Researcher: The target is an archaeal JAB domain-containing protein.

Target sequence: MYIRKEALELILGASREIYPNEFGGMLRGTDDVIEEVLLIPGSIFGDRFASTRFDMVPIDHSIIGSVHSHPSNSFEPSGADLRYFKRLGKIHLIVRKPYGSIVDIAAYDRGGKRISLEPKNR

Starting minibinder: RIHTLIYKLEAIAPDGSKEWFYVRLEADEERGIARVFELPNAEASEEAEGVLVLEYPIPGGRPPSLRDLLEVIVRFLPDYLVKPERLQ

Modelled complex:
């Protein structure tokens, strides 16, 4: 799985700016490339990521998955995360402290299995 | 000493319709004041008057940042999915 540099930078930057709150967004792209991130404003400064974020049902068929940050140094999915992965898209990212680079992002499939994530040139 | 950032915001409403918003974030470092303007279109990015929608103090006169944009999005587009695109 590839991610465009602009999307990567937005994910890392938003996660850092809202810490200790959780950042949440939807991923737009193709089977092979995460192209764009759609921010979920109700999640940016709130404490209730899971309950508010997924009530905004995506109507855009180019939405392929989700992203959210953890306020900790772990990107392991919670039980709640795994339940939401099953409902939404095929690719899911979790971002951990210190939100410094791609090494702080884990990618998962719908079933919660870890998959590779690499930056895409251009 | 006025720093600017200009963003195009693609906003998806709950009904799935798409809207585009254009915002200019200004930070006057001498006065320690930040201002946010809604612009009528992308071509209005530099010298066109926008509508002033937000003004607040910024200690130390810091340049506008992603934090400032996130505050605008949360305040004015809370029910949208929002993709920001930096134009300047």
């Amino acid at each position: 799985m590839y991610i465009r540099k602009e999307a990567l930078e937005l994910i890392l930057g938003a996660s850092r700016e809202i810490y200790p709150n959780e950042f949440g967004g939807m991923l737009r792209g193709t089977d092979d490339v995460i192209e764009e991130v759609l921010l979920i404003p109700g999640s940016i400064f709130g404490d209730r990521f899971a309950s508010t974020r997924f009530d905004m049902v995506p109507i855009d068929h180019s939405i392929i998955g989700s992203v959210h940050s953890h306020p900790s140094n772990s990107f392991e999915p919670s039980g709640a995360d795994l339940r939401y992965f099953k409902r939404l898209g095929k690719i899911h990212l979790i971002v951990r402290k210190p939100y410094g680079s791609i090494v702080d992002i884990a990618a998962y499939d719908r079933g919660g299995k870890r998959i590779s994530l690499e930056p895409k040139n251009r | 000493r006025i720093h600017t950032l200009i963003y195009k915001l693609e906003a998806i409403a709950p009904d799935g319709s798409k809207e585009w918003f254009y915002v200019r974030l200004e930070a006057d470092e001498e006065r320690g004041i930040a201002r946010v303007f809604e612009l009528p279109n992308a071509e209005a990015s530099e010298e066109a008057e926008g509508v002033l929608v937000l003004e607040y103090p910024i200690p130390g006169g810091r340049p506008p940042s992603l934090r400032d944009l996130l505050e605008v999005i949360v305040r004015f587009l809370p029910d949208y999915l929002v993709k920001p695109e930096r134009l300047q």

Modeller: All structures and changes in binding here are computed predictions, not laboratory measurements.

Researcher: The first trial is D15Y+V82M. The binder's Asp15 grazes target Ile59, and its Val82 makes a backbone hydrogen bond with target Leu39. What happens?

Modeller: The variant is a far poorer predicted binder, with no reliable placement on the target, so the starting design remains the incumbent. Either larger side chain might crowd the interface.

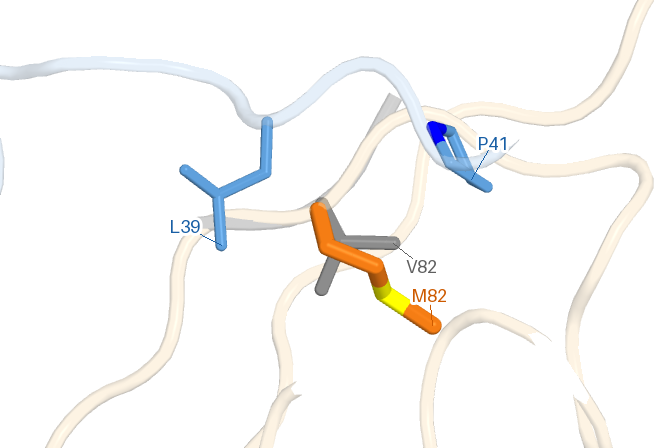
V82M near target Leu39 and Pro41, with the old side chain gray, the new one orange and target residues blue. Dashes in these pictures mark polar contacts in a single prediction; the discussion ignores those that don't recur across predictions.

Researcher: What about V23I+Y56F, at binder strand positions with no stable target contact?

Modeller: Predicted binding is essentially unchanged, and the incumbent stays. Neither replacement engages the target.

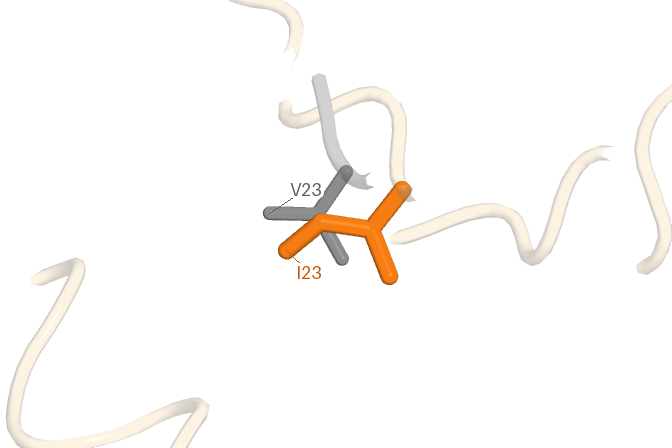
V23I, with no target residue close enough to show.

Researcher: Next is L66T+Y80W. Leu66, on the binder's helix, rests against target Leu10, Gly13, Ala14 and Glu17. Binder Tyr80 brushes target Leu39, Pro41 and Met56.

Modeller: It badly underperforms in silico and is dropped. No dependable complex emerges. Small, polar threonine may cover that largely nonpolar helix face poorly, though the tryptophan could also be responsible.

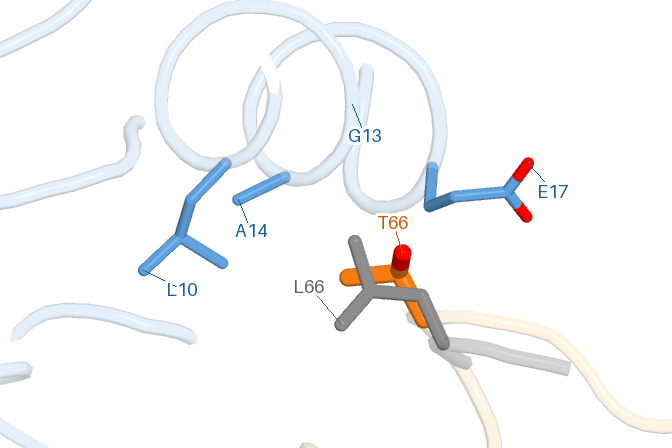
L66T beside target Leu10, Gly13, Ala14 and Glu17.

Researcher: And L66K+L81R? This changes the same helix position, plus the strand leucine lying against target Leu38 and Met56.

Modeller: We expect a much weaker binder, so the incumbent holds. Its docking is uncertain. Both mutations put charges on nonpolar surfaces, where shedding water is probably costly.

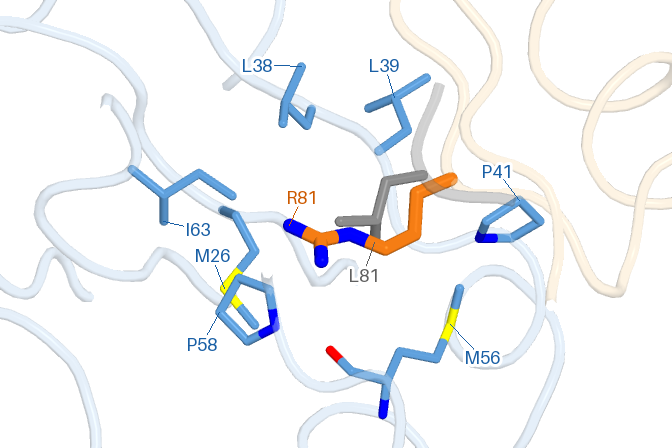
L81R overlaid on the earlier pose, near target Met26, Leu38 and Met56.

Researcher: How does I6V+P14A+G16N fare? Binder Ile6 has no lasting target contact, while Pro14 and Gly16 just reach target Ile59.

Modeller: It is a better predicted binder and becomes the incumbent. Val6 and Ala14 hold no stable contact, and Asn16 skims target Ile59 and Asp60. These contacts hardly explain the gain, although replacing proline and glycine may reshape the binder's turn.

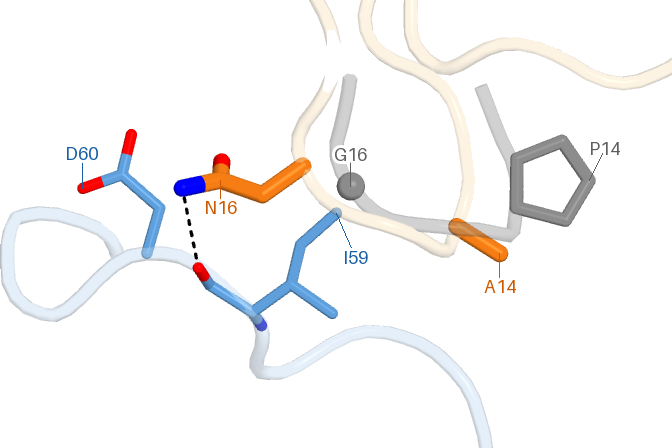
P14A and G16N near target Ile59 and Asp60.

Researcher: Now E10D+L70Q+P84W. Binder Glu10 forms a salt bridge with target Arg28 and lies near the like-charged Glu36. Leu70 contacts target Ala14, Ile44 and Phe45, and Pro84 meets target Leu10 and Leu39.

Modeller: Predicted binding falls sharply, no trustworthy arrangement is found, and the variant is discarded. A shorter acid, a polar group amid hydrophobic residues or an oversized ring could each be the cause.

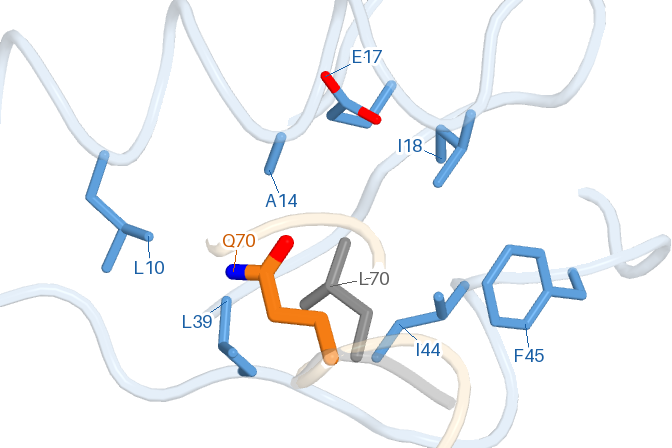
L70Q overlaid on the earlier pose, near target Ala14, Ile44 and Phe45.

Researcher: What of K18R+V74A? Binder Lys18 sits near target Arg28, another positive charge, and Val74 presses against target Pro41, Ile44 and Phe45.

Modeller: This outperforms the incumbent in silico and replaces it. Arg18 is still near Arg28 but adds a salt bridge to target Asp60, perhaps through its longer reach. Ala74 keeps Pro41 and Phe45. The helix seems to resettle, as binder Leu70 trades target Ala14 for Leu39 and Ser65 hydrogen-bonds to target Glu17. Either mutation could account for the gain.

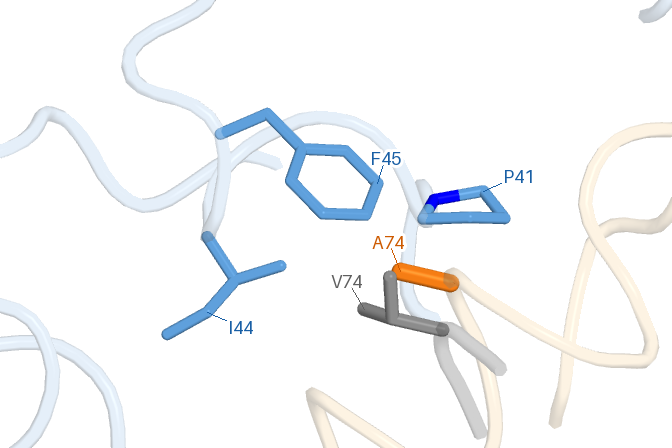
V74A beside target Pro41, Ile44 and Phe45.

Researcher: Then comes L70Y+K83R. Binder Leu70 now contacts target Leu39. Lys83 lies along target Glu36 and Leu38, forming a salt bridge with the glutamate.

Modeller: That is a poorer predicted binder and is not kept. Tyr70 reaches target Ile18 as well as Leu39, while Arg83 retains both neighbours but loses the salt bridge. That loss may matter, or the ring may fit awkwardly.

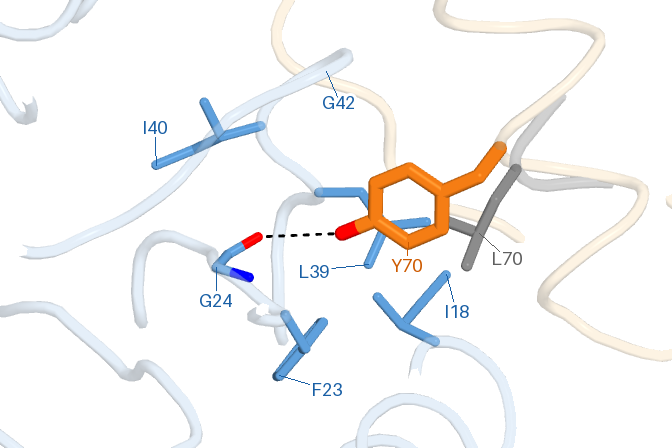
L70Y among target Ile18, Phe23 and Leu39.

Researcher: What does R67A+P78Y do? Binder Arg67 hydrogen-bonds to the backbone of target Glu17 and leans on that residue and Ile44. Pro78 lightly touches target Pro41 and Met56.

Modeller: A much weaker binder is expected, with no clear docking position, so the incumbent stands. An alanine side chain cannot supply that hydrogen bond, and losing proline may also disturb the loop.

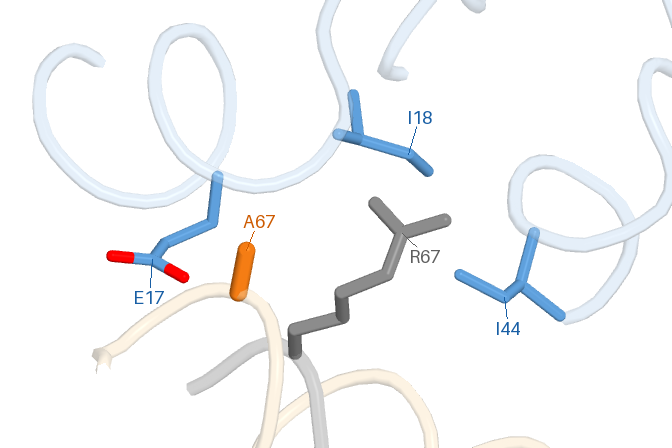
R67A overlaid on the earlier pose, near target Glu17, Ile18 and Ile44.

Researcher: And E29D+P84V? Binder Glu29 has no stable target contact, and Pro84 is the residue against target Leu10 and Leu39.

Modeller: The pair is expected to be a stronger binder and is carried forward. Asp29 stays out of contact, and Val84 keeps only Leu39. Elsewhere, binder Arg75 meets target Phe45, while the Ser65 hydrogen bond and Leu70's contact with Leu39 disappear. Valine may suit the strand better than proline, but the contacts give no clear explanation.

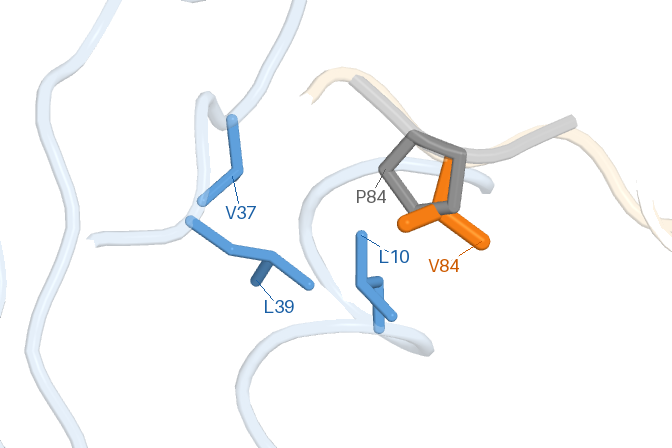
P84V near target Leu10, Val37 and Leu39.

Researcher: Next, R67E+V82T changes the binder residues that hydrogen-bond to the backbones of target Glu17 and Leu39, respectively.

Modeller: It underperforms in silico and is set aside. Thr82 preserves its backbone bond, but Glu67 loses the arginine's and brings negative charge close to Glu17. Binder Leu66 also leaves target Leu10 and Gly13, and Ile73 leaves Pro41. Repulsion plausibly shifts the helix, although the threonine may contribute.

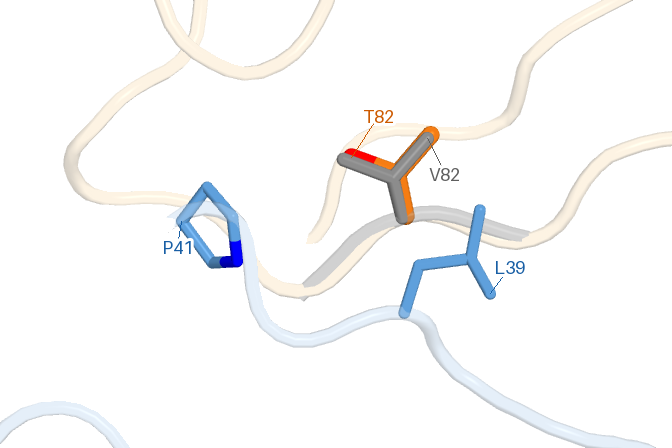
V82T beside target Leu39 and Pro41.

Researcher: How about L54A+D79N? Binder Leu54 makes no lasting target contact, and Asp79 grazes target Met56.

Modeller: This gives a better predicted binder, our new incumbent. Ala54 remains out of contact and Asn79 still only grazes Met56. Binder Leu70 picks up target Ile44, while Arg75 releases Phe45. Any benefit looks indirect.

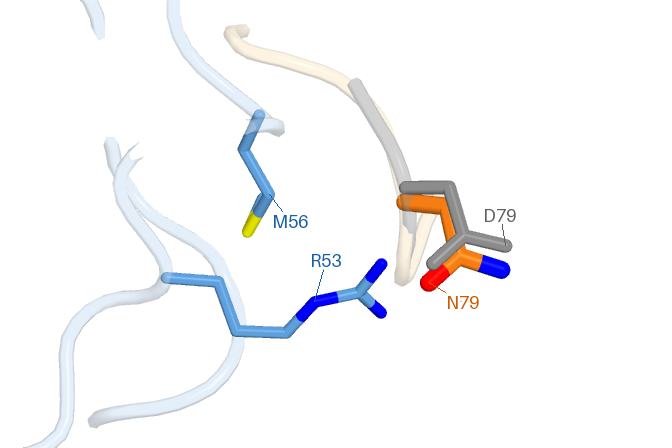
D79N near target Arg53 and Met56.

Researcher: N41D+I58L alters a binder loop and strand, neither position in steady contact with the target. What is the result?

Modeller: It performs about equally in silico and is not adopted. The new residues find no partners either.

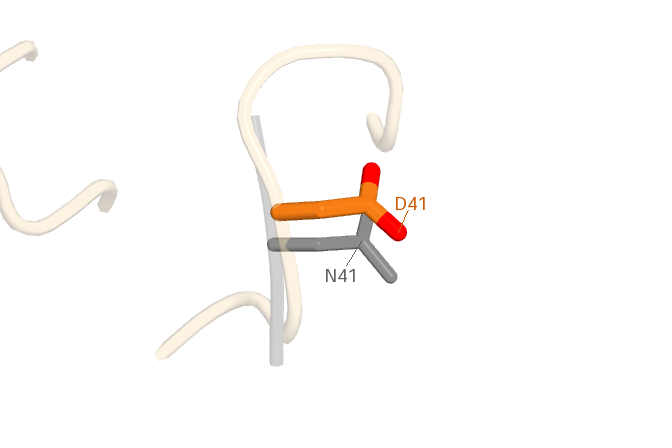
N41D, with no target residue nearby.

Researcher: What about N41D+E49Q? Binder Glu49 is another loop residue without a stable target contact.

Modeller: Predicted binding holds level, so the incumbent remains. Neither residue engages the target, which probably makes their charges unimportant here.

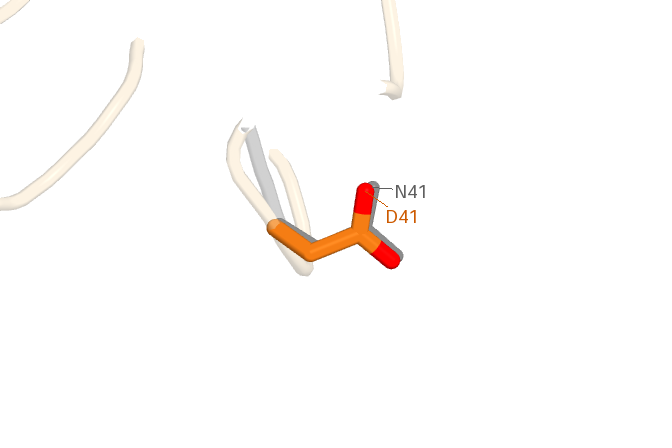
N41D, with no target residue in range.

Researcher: Now I12E+A13Q. Binder Ile12 rests on target Leu38, and Ala13 just meets target Pro58.

Modeller: The result is a far poorer predicted binder, lacking a credible pose, and it is dropped. Glutamate is probably a bad partner for Leu38, and glutamine may add crowding.

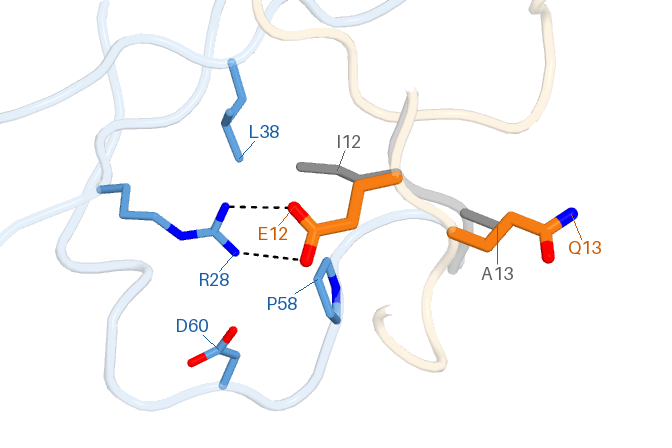
I12E and A13Q near target Arg28, Leu38, Pro58 and Asp60.

Researcher: And R1H+N41D? The binder's terminal Arg1, like Asn41, has no regular target partner.

Modeller: We expect much the same binding and keep the incumbent. Both replacements also lack stable contacts.

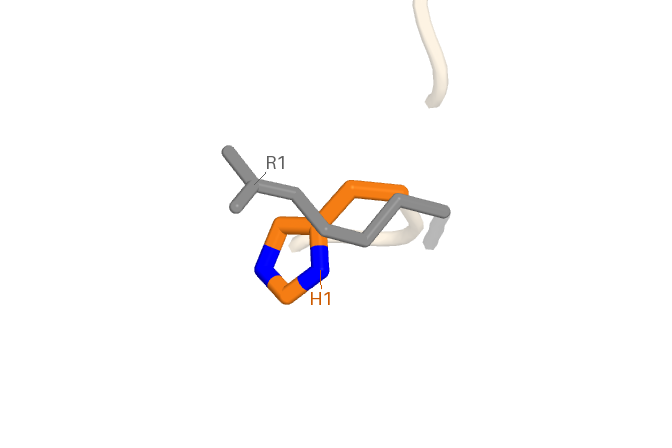
R1H, with no target residue close enough to draw.

Researcher: How does V23I+E26D+Y56F compare? None of these binder strand residues holds a target contact.

Modeller: It is a comparable predicted binder and is not taken forward. These conservative swaps add no contacts.

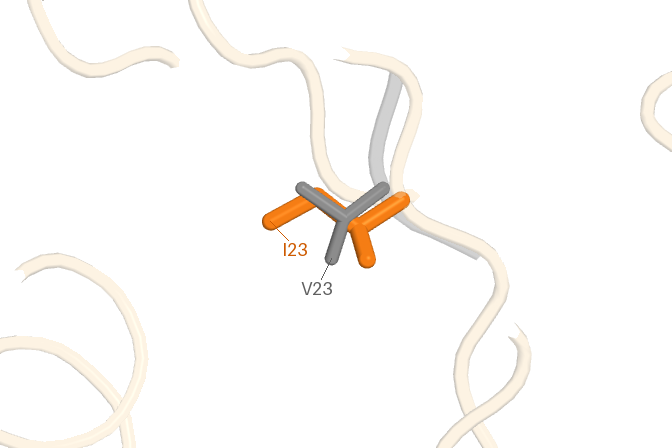
V23I, with no target residue in view.

Researcher: What about I73V+P78E+K83E? Binder Ile73 sits against target Pro41, Pro78 brushes Pro41 and Met56, and Lys83 has its salt bridge to target Glu36.

Modeller: It underperforms severely in silico, with no convincing complex, so the incumbent stays. The charge reversal would likely repel Glu36, though the shorter valine and the lost proline may also hurt.

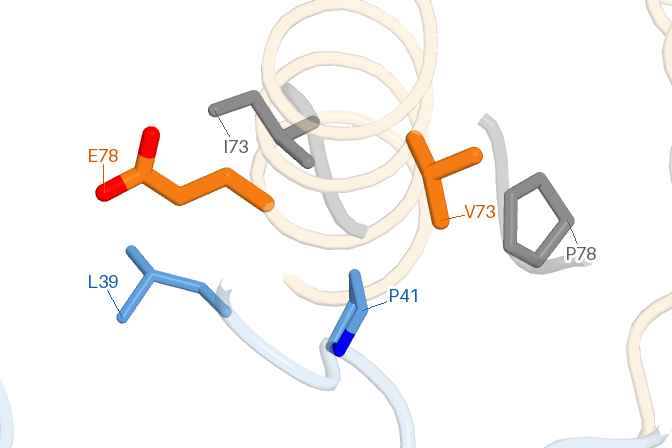
I73V and P78E near target Leu39 and Pro41.

Researcher: Which design is best overall?

Modeller: The one carrying I6V+P14A+G16N+K18R+E29D+L54A+V74A+D79N+P84V. It is a far better predicted binder than the start, and its interface is modelled with confidence.

Final sequence: RIHTLVYKLEAIAADNSREWFYVRLEADDERGIARVFELPNAEASEEAEGVLVAEYPIPGGRPPSLRDLLEVIARFLPNYLVKVERLQ

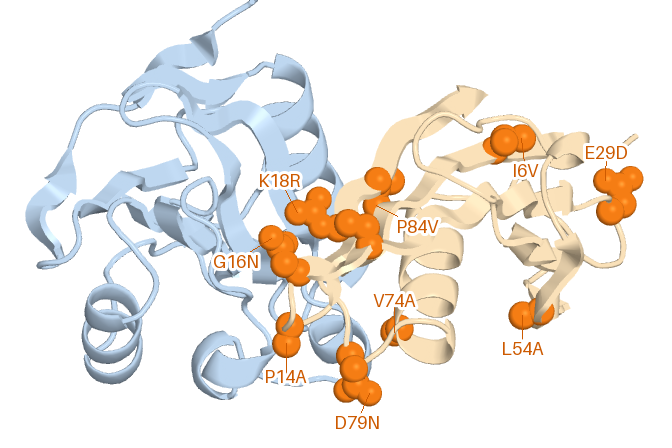
The final complex, with the target pale blue, the binder pale orange and side chains that differ from the start as orange spheres.

Researcher: So what does this target want from a binder?

Modeller: The predictions favor a hydrophobic helix and a neighbouring strand, though mutations always came in groups, so individual preferences are inferences. On the binder's helix, Leu66 covers target Leu10, Gly13, Ala14 and Glu17, and Leu70 meets Ala14, Ile18 and Ile44. Ile73 sits on target Pro41, and the small Ala74 fits against Ile44 and Phe45.

Binder Val82 pairs its backbone with target Leu39. Aliphatic side chains surround it, with Leu81 on target Met26 and Leu38, Val84 on Leu39, and Ile12, from another strand, on Leu38. Nearby, the binder's Ala14 and Asn16 rest on target Met56 and Pro58.

The models also favor positive residues facing the target's acids: Arg67 at Glu17, Lys83 at Glu36 and Arg18 at Asp60. They argue against acids at binder positions 67 and 83, polar or charged residues at 12, 66, 70 and 81, and large rings at 70 and 84. Swaps made only at positions away from the target leave predicted binding about where it was.